The starting design was a nanobody (VHH) of 118 residues, modelled against a mostly helical face of phosphoribosyl-ATP pyrophosphatase from Chloroflexota.

Target sequence: MLDELFAVIRDRQRELPEGSYTAQLLNEGIGRIAQKVIEEAGETAIAAVQGNQEHLPKEVADLLYHTLVLLAASGVTPQSVYDELRERRA

Starting nanobody: QVQLQESGGGLVQAGGSLRLSCAASGTIDDSDDMGWYRQAPGKEREFVATISWRGIASYADSVKGRFTISRDNAKNTVYLQMNSLKPEDTAVYYCAVDRPGPYGYNYWGQGTQVTVSS

Folding the sequences together gives this model.
């Protein structure tokens, strides 16, 4: 569940534990996080174009994770994203 | 359980070049990035470059156009070619393996000193 993943990311943001990938990424800041989002989007597209069904879920998971880190660094919740998607169904 | 050993650091004059190497032992996943970070005295460790298993590289703005990262997946080795070195590049350079995810880790080498004299 994306909400559970976001909660873990927020815990890392608060605690900044040594050795944590998430904590390091948050400490490096929004520019580095944005680079990772773009990179993972590219990897996702490449996997899809190549028909690589084994790797595609891994790349999408990395993209989703880094997007949630981006939201946390921006002070935005996943709920705001869900609310936007719900409005578009109306 | 990843161990990293850097080599290739040293003293060089401004405008010169160095090539760093880092060999990883242990298990490297194809989702792991390899990379380089650096730390100058009295400063926080900063990102320099990473490269994915597929060879997609990312660089800090301060090194773009001067540094080139590459990796040899068969040897689990990452390289950093550093050209047009400046005194500001003086730092301990750390090899890293970045394992992404909420429970992911950064693995670090012991570091190699790079000193650029004017």

Residues are numbered sequentially along each chain, not by an antibody scheme. Every structure and every effect on binding here was a computational prediction, not a measurement.

The binder's CDR3 lay against target Tyr21 and its neighbours, attached largely through backbone hydrogen bonds. CDR2 faced a helix bearing target Gln35, Glu39 and Glu43. CDR1 formed salt bridges with target Lys36 and Lys58, while framework residues Tyr37 and Phe47 met target Glu28 and Arg32.

## Round 1: Pro100Val and Gly101Ala

In CDR3, Pro100 rested against target Tyr21, and the Gly101 backbone hydrogen-bonded to target Thr22 and Tyr65. The double mutant was predicted to bind far worse and could not be placed reliably. Proline restricts a backbone and glycine permits unusual angles, so losing either may have distorted the loop.

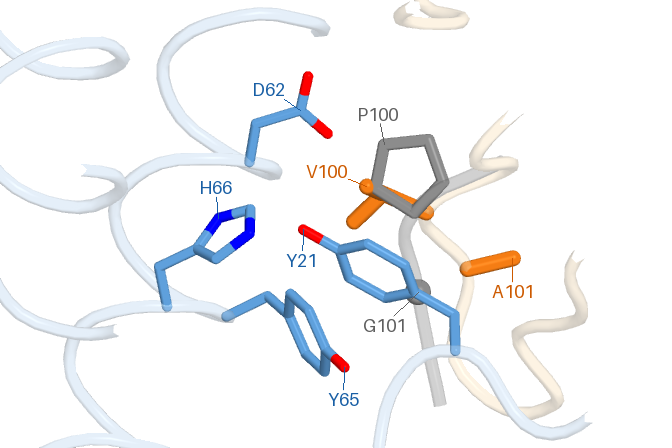
Pro100Val and Gly101Ala near target Tyr21, Asp62, Tyr65 and His66, with old side chains gray, new ones orange and target residues blue. Each close-up shows one of several predicted models, with close polar atoms joined by dashes; a bond that most other predictions lack is treated as absent in the text.

## Round 2: Arg54Leu and Asn106Gly

Arg54 in CDR2 formed salt bridges with target Glu43 and Glu59. Asn106 in CDR3 bonded backbone to backbone with target Gly19 and touched Tyr21 and Gln24. Predicted binding was worse, with no dependable structure. Leucine cannot form salt bridges and glycine has no side chain to pack, so either could have been responsible.

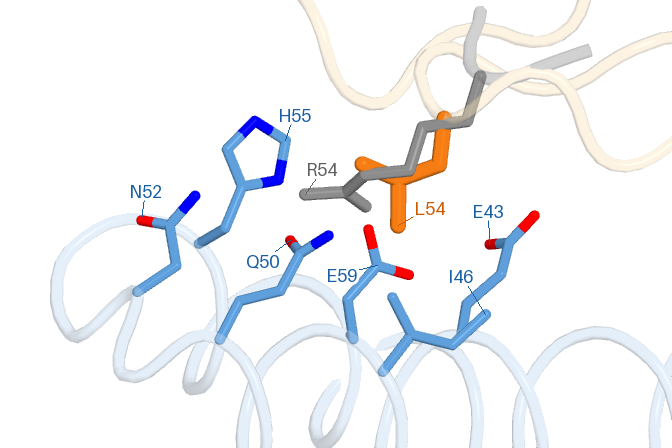
Arg54Leu with target residues including Glu43, Ile46 and Glu59.

## Round 3: Tyr59Ser and Arg99Trp

The backbone of CDR2's Tyr59 hydrogen-bonded to target Gln35, while CDR3's Arg99 only grazed target Tyr21. This variant was predicted to bind far worse, leaving the starting design in place. Its position on the target was uncertain, and the old contacts did not explain so large a drop.

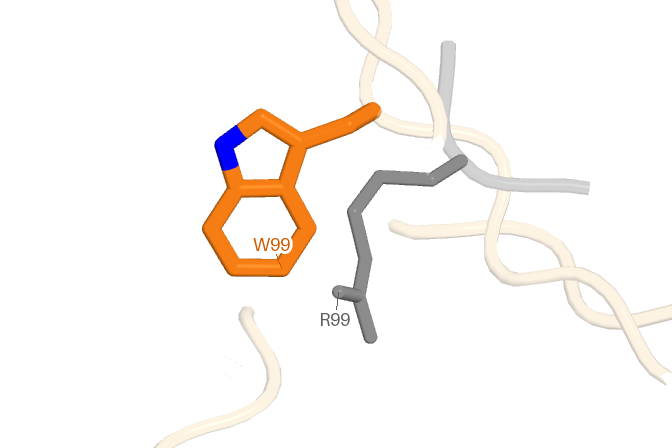
Arg99Trp, with no target residue near enough to be drawn.

## Round 4: Ser52Asn and Tyr105Lys

Ser52 in CDR2 hydrogen-bonded to target Glu43, and Tyr105 in CDR3 lay against target Gly19. The mutant was predicted to bind better and became the best design so far.

Asn52 kept the bond to Glu43, while Lys105 made little contact. Binder Asp30 and Arg54 gained packing against target His55 and Ile46, respectively, but Tyr37 lost its bond to target Glu28 and Ile56 eased away from Glu43. The benefit may have come from this resettling, and neither mutation could be credited alone.

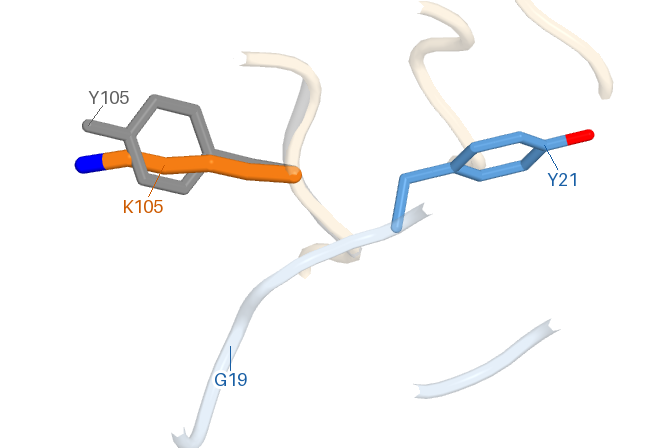
Tyr105Lys beside target Gly19 and Tyr21.

## Round 5: Ser31Asn and Asn106Phe

Ser31 in CDR1 scarcely reached target Asp62, whereas Asn106 still engaged target Gly19, Tyr21 and Gln24. Binding was predicted to be far worse, and no reliable arrangement emerged. A phenyl ring may have been too bulky where the two backbones met.

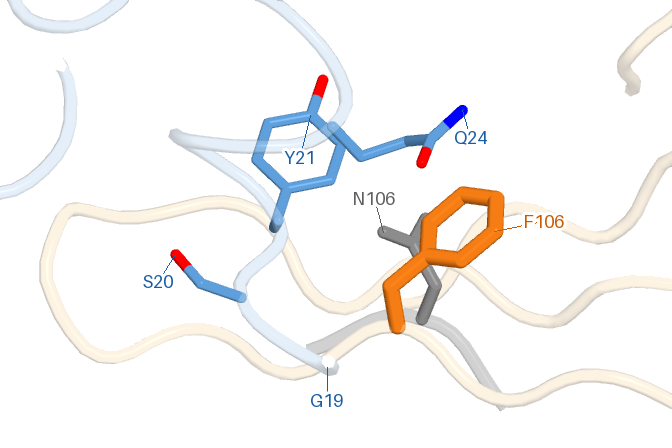
Asn106Phe among target Gly19, Ser20, Tyr21 and Gln24.

## Round 6: Ser58Asn and Asp98Leu

CDR2's Ser58 hydrogen-bonded to target Glu39, and CDR3's Asp98 sat against target Tyr21. With both replaced, the nanobody was predicted to bind better, and the pair was kept.

Asn58 and Leu98 preserved those contacts. Binder Tyr37 regained target Glu28 and Asn52 added a bond to Glu39, although Thr50 lost its bond to target Arg32 and Asn106 its packing with target Gln24. Leucine plausibly suited an aromatic neighbour better than a charged aspartate did, but it was not tested alone.

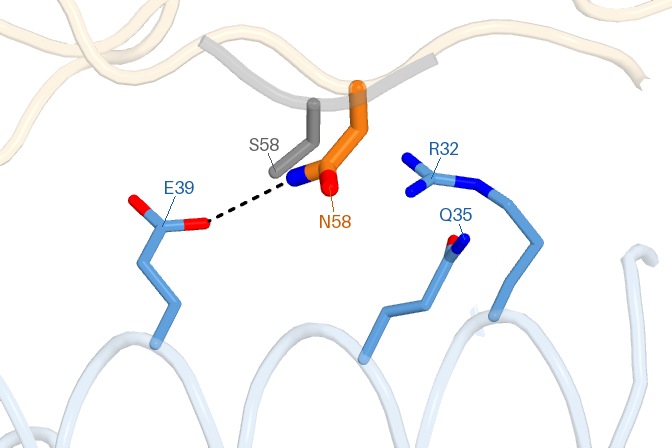
Ser58Asn near target Arg32, Gln35 and Glu39.

## Round 7: Pro100Trp and Gly104Ser

Both CDR3 residues met target Tyr21, Pro100 by packing and Gly104 through a hydrogen bond between backbones. The result was predicted to bind far worse, with no trustworthy placement. The loop probably could not accept the added bulk or the altered backbone preferences.

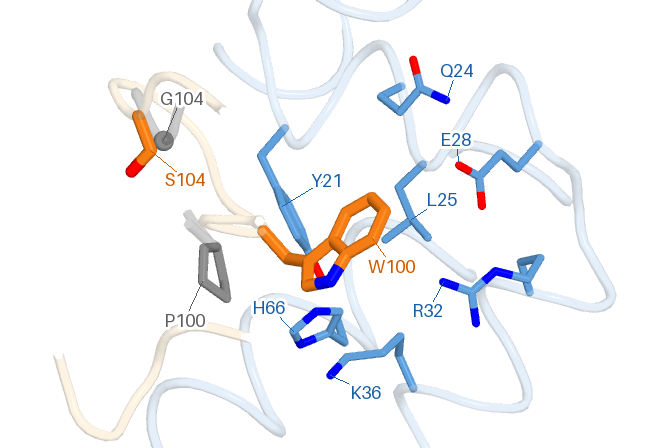
Pro100Trp and Gly104Ser laid onto the earlier design's pose, near target residues including Tyr21, Gln24 and Leu25.

## Round 8: Ser31Arg and Leu98Val

Binder Ser31 lay just within reach of target Asp62, and Leu98 leaned on target Tyr21. This pair was predicted to bind worse. Arg31 only brushed target Lys58 and Asp62, forming no salt bridge. Val98 still met Tyr21, but binder Pro102 lost its packing against target Val8, suggesting a shift in CDR3.

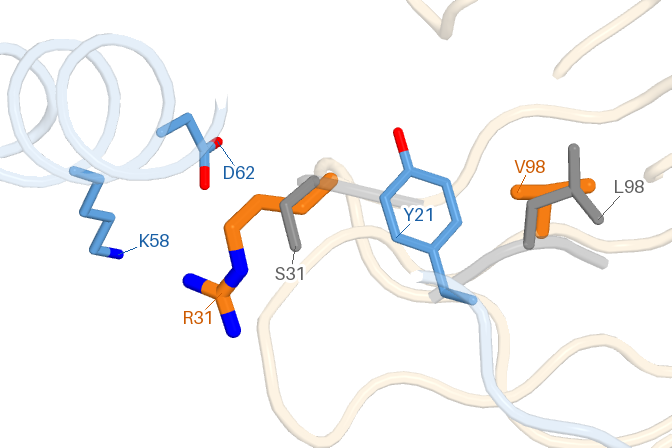
Ser31Arg and Leu98Val with target Tyr21, Lys58 and Asp62.

## Round 9: Arg54Lys and Asn106Ser

Binder Arg54 touched target Ile46 and formed a salt bridge with Glu43, while Asn106 contacted target Gly19 and Tyr21. The prediction was for worse binding.

Lys54 kept the salt bridge and Ser106 the backbone bond, but both lost their packing, as did binder Asn52 against target Glu39. A new contact between binder Trp108 and target Gln24 apparently did not make up for the looser fit.

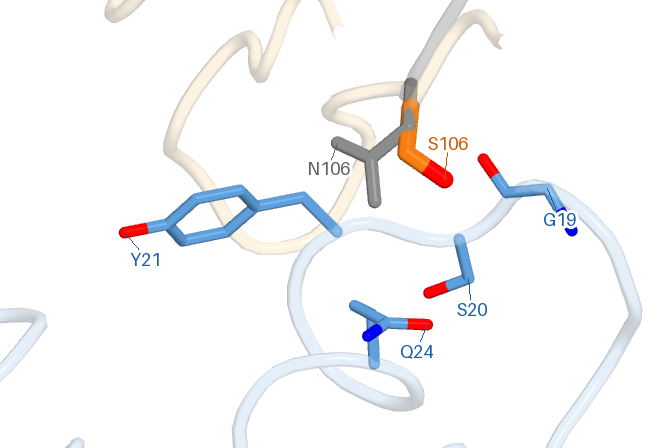
Asn106Ser beside target Gly19, Ser20, Tyr21 and Gln24.

## Round 10: Pro100Val and Gly101Met

Binder Pro100 still adjoined target Tyr21, with the Gly101 backbone bonded to target Thr22 and Tyr65. The variant was predicted to bind far worse and had no convincing position on the target. As in round 1, a distorted loop seemed likely, though the shared Pro100Val left glycine's own part unresolved.

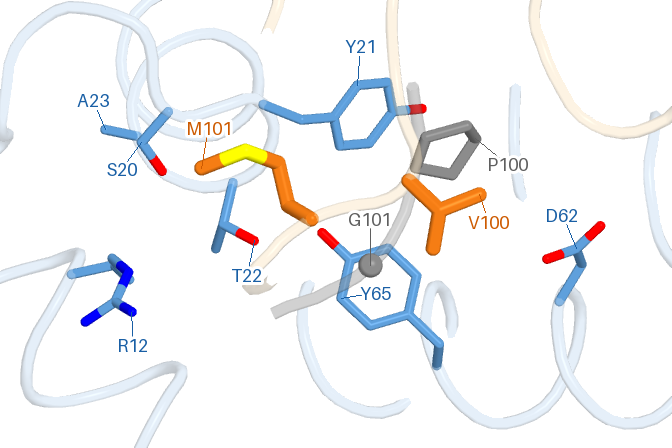
Pro100Val and Gly101Met laid onto the earlier design's pose, near target residues including Tyr21, Thr22 and Tyr65.

## Round 11: Asp33Leu and Gly101Phe

Asp33 in CDR1 formed a salt bridge with target Lys36 but sat near the like charge of Glu39. Gly101 held its backbone bonds to target Thr22 and Tyr65. Predicted binding was far worse, and the complex could not be modelled with confidence. Any relief from repulsion was presumably outweighed by the lost salt bridge, a ring crowding the loop, or both.

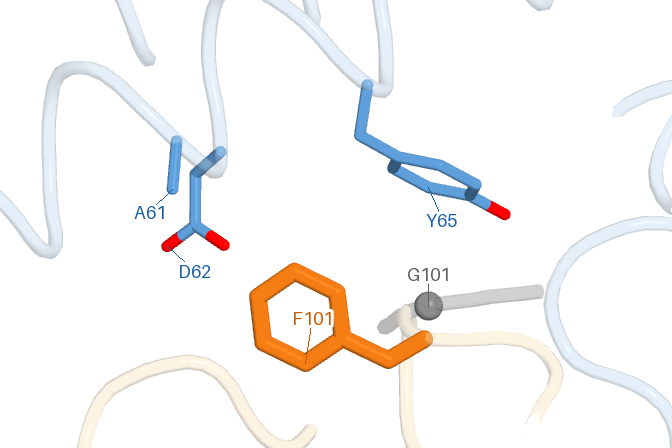
Gly101Phe near target Ala61, Asp62 and Tyr65.

## Round 12: Arg54Gln and Lys105Ile

Binder Arg54 paired with target Glu43 and touched Ile46, while Lys105 skimmed target Gly19 and Tyr21. The mutant was predicted to bind about as well, so the round 6 design stayed.

Gln54 packed against Glu43, Ile105 remained peripheral, and binder Ile56 gained contact with target Glu39. The salt bridge at position 54 therefore looked dispensable.

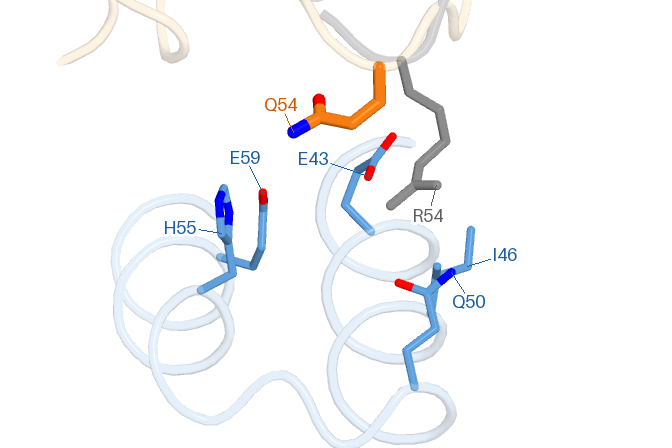
Arg54Gln with target residues including Glu43, Ile46 and Glu59.

## Round 13: Ile56Phe and Lys105Thr

CDR2's Ile56 had only glancing contact with target Glu43, as did Lys105 with target Gly19 and Tyr21. Together the mutations were predicted to improve binding, giving a new best design so far.

Phe56 settled against target Glu39, while Thr105 stayed at the margin. A broad ring covering the glutamate's carbon chain was a plausible explanation, though threonine may also have contributed.

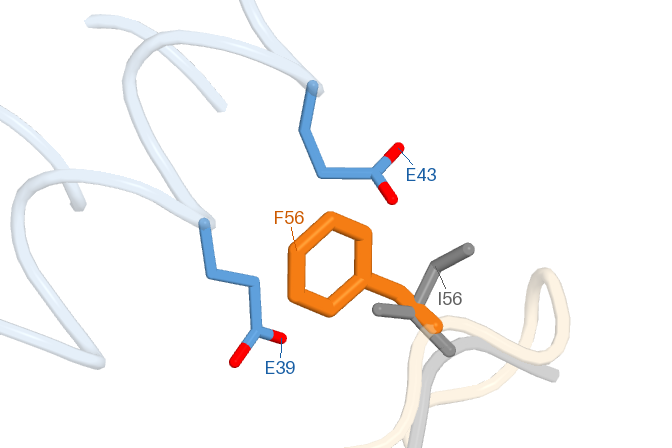
Ile56Phe beside target Glu39 and Glu43.

## Round 14: Arg54Ser and Arg99Lys

Binder Arg54 retained its salt bridge to target Glu43 and its packing against Glu43 and Ile46. Arg99 hardly met target Tyr21. This variant was predicted to bind better, and both mutations were carried forward.

Ser54 hydrogen-bonded to Glu43, and Lys99 made little contact. A short side chain may have engaged the glutamate at less cost in flexibility, but the contacts alone did not explain the gain.

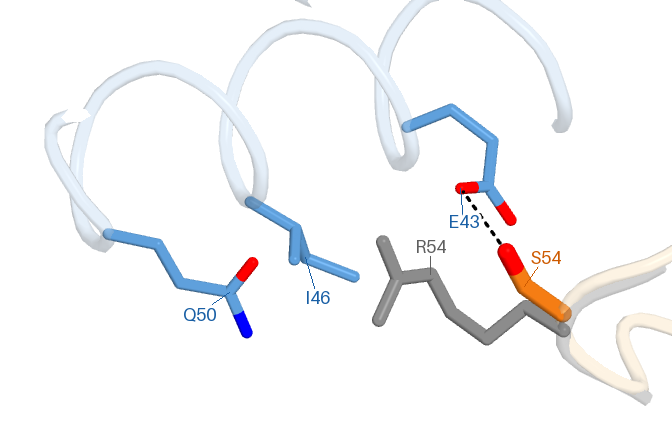
Arg54Ser near target Glu43, Ile46 and Gln50.

## Round 15: Phe56Leu and Gly104Ile

Binder Phe56 covered target Glu39, and Gly104 bonded to the backbone of target Tyr21. The nanobody was predicted to bind far worse.

Leu56 still packed against Glu39, but Ile104 lost the backbone bond. Despite some new contacts elsewhere, binder Tyr59 also lost its bond to target Gln35, and Tyr37 its packing with target Glu28. A branched residue in place of glycine was the likelier cause.

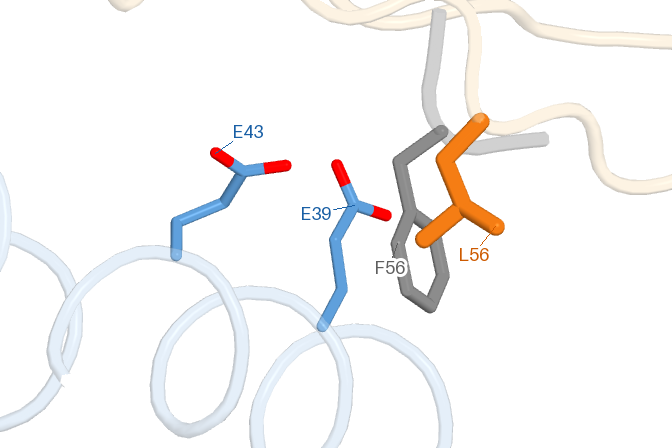
Phe56Leu beside target Glu39 and Glu43.

## Round 16: Asn52Tyr and Asn58His

In CDR2, Asn52 hydrogen-bonded to target Glu39 and Glu43, while Asn58 bonded to Glu39 and touched target Gln35. Replacing them gave far worse predicted binding.

Tyr52 nevertheless bonded to target Lys36, Glu39 and Glu40, and His58 to Gln35. Hydrogen bonds were lost from position 52 to Glu43, from position 58 to Glu39, and from binder Tyr59 to Gln35. Larger rings may have disturbed that network, although the contacts did not account for the size of the drop.

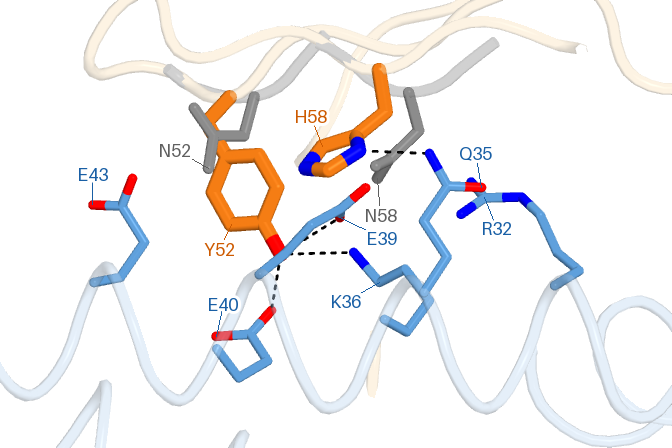
Asn52Tyr and Asn58His near target Arg32, Gln35, Lys36, Glu39, Glu40 and Glu43.

## The final design

The round 14 design was the best overall, predicted to bind far better than the start, with a confidently modelled interface. It carried Ser52Asn, Arg54Ser, Ile56Phe, Ser58Asn, Asp98Leu, Arg99Lys and Tyr105Thr.

Final sequence: QVQLQESGGGLVQAGGSLRLSCAASGTIDDSDDMGWYRQAPGKEREFVATINWSGFANYADSVKGRFTISRDNAKNTVYLQMNSLKPEDTAVYYCAVLKPGPYGTNYWGQGTQVTVSS

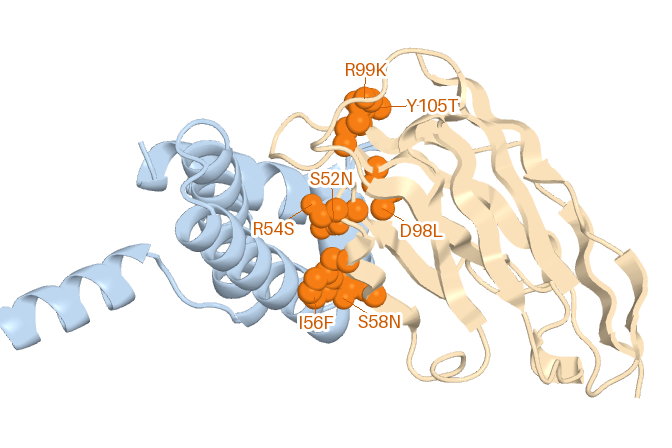
The whole final complex, with the target pale blue, the binder pale orange and side chains that differ from the start as orange spheres.

## What this target wants

The predictions favored an intact CDR3 backbone, with Gly101 bonding to target Thr22 and Tyr65, Pro102 to Arg12, Gly104 to Tyr21, and Asn106 to Gly19. Binder Leu98, Pro100 and Asn106 packed around target Tyr21, while Pro102 and Tyr103 covered the hydrophobic patch at target Val8.

Against target Glu39 and Glu43, they favored compact, neutral hydrogen-bond donors at binder positions 52, 54 and 58, with an aromatic ring at 56. Binder Asp33, Tyr37, Phe47 and Tyr59 completed the interface, while position 105 accepted varied side chains.

The changes to avoid were replacements of binder Pro100, Gly101, Gly104 or Asn106, and rings at 52 and 58 together. Mutations always came in pairs, so individual blame remained an inference, but every variant with such a change was predicted to bind worse.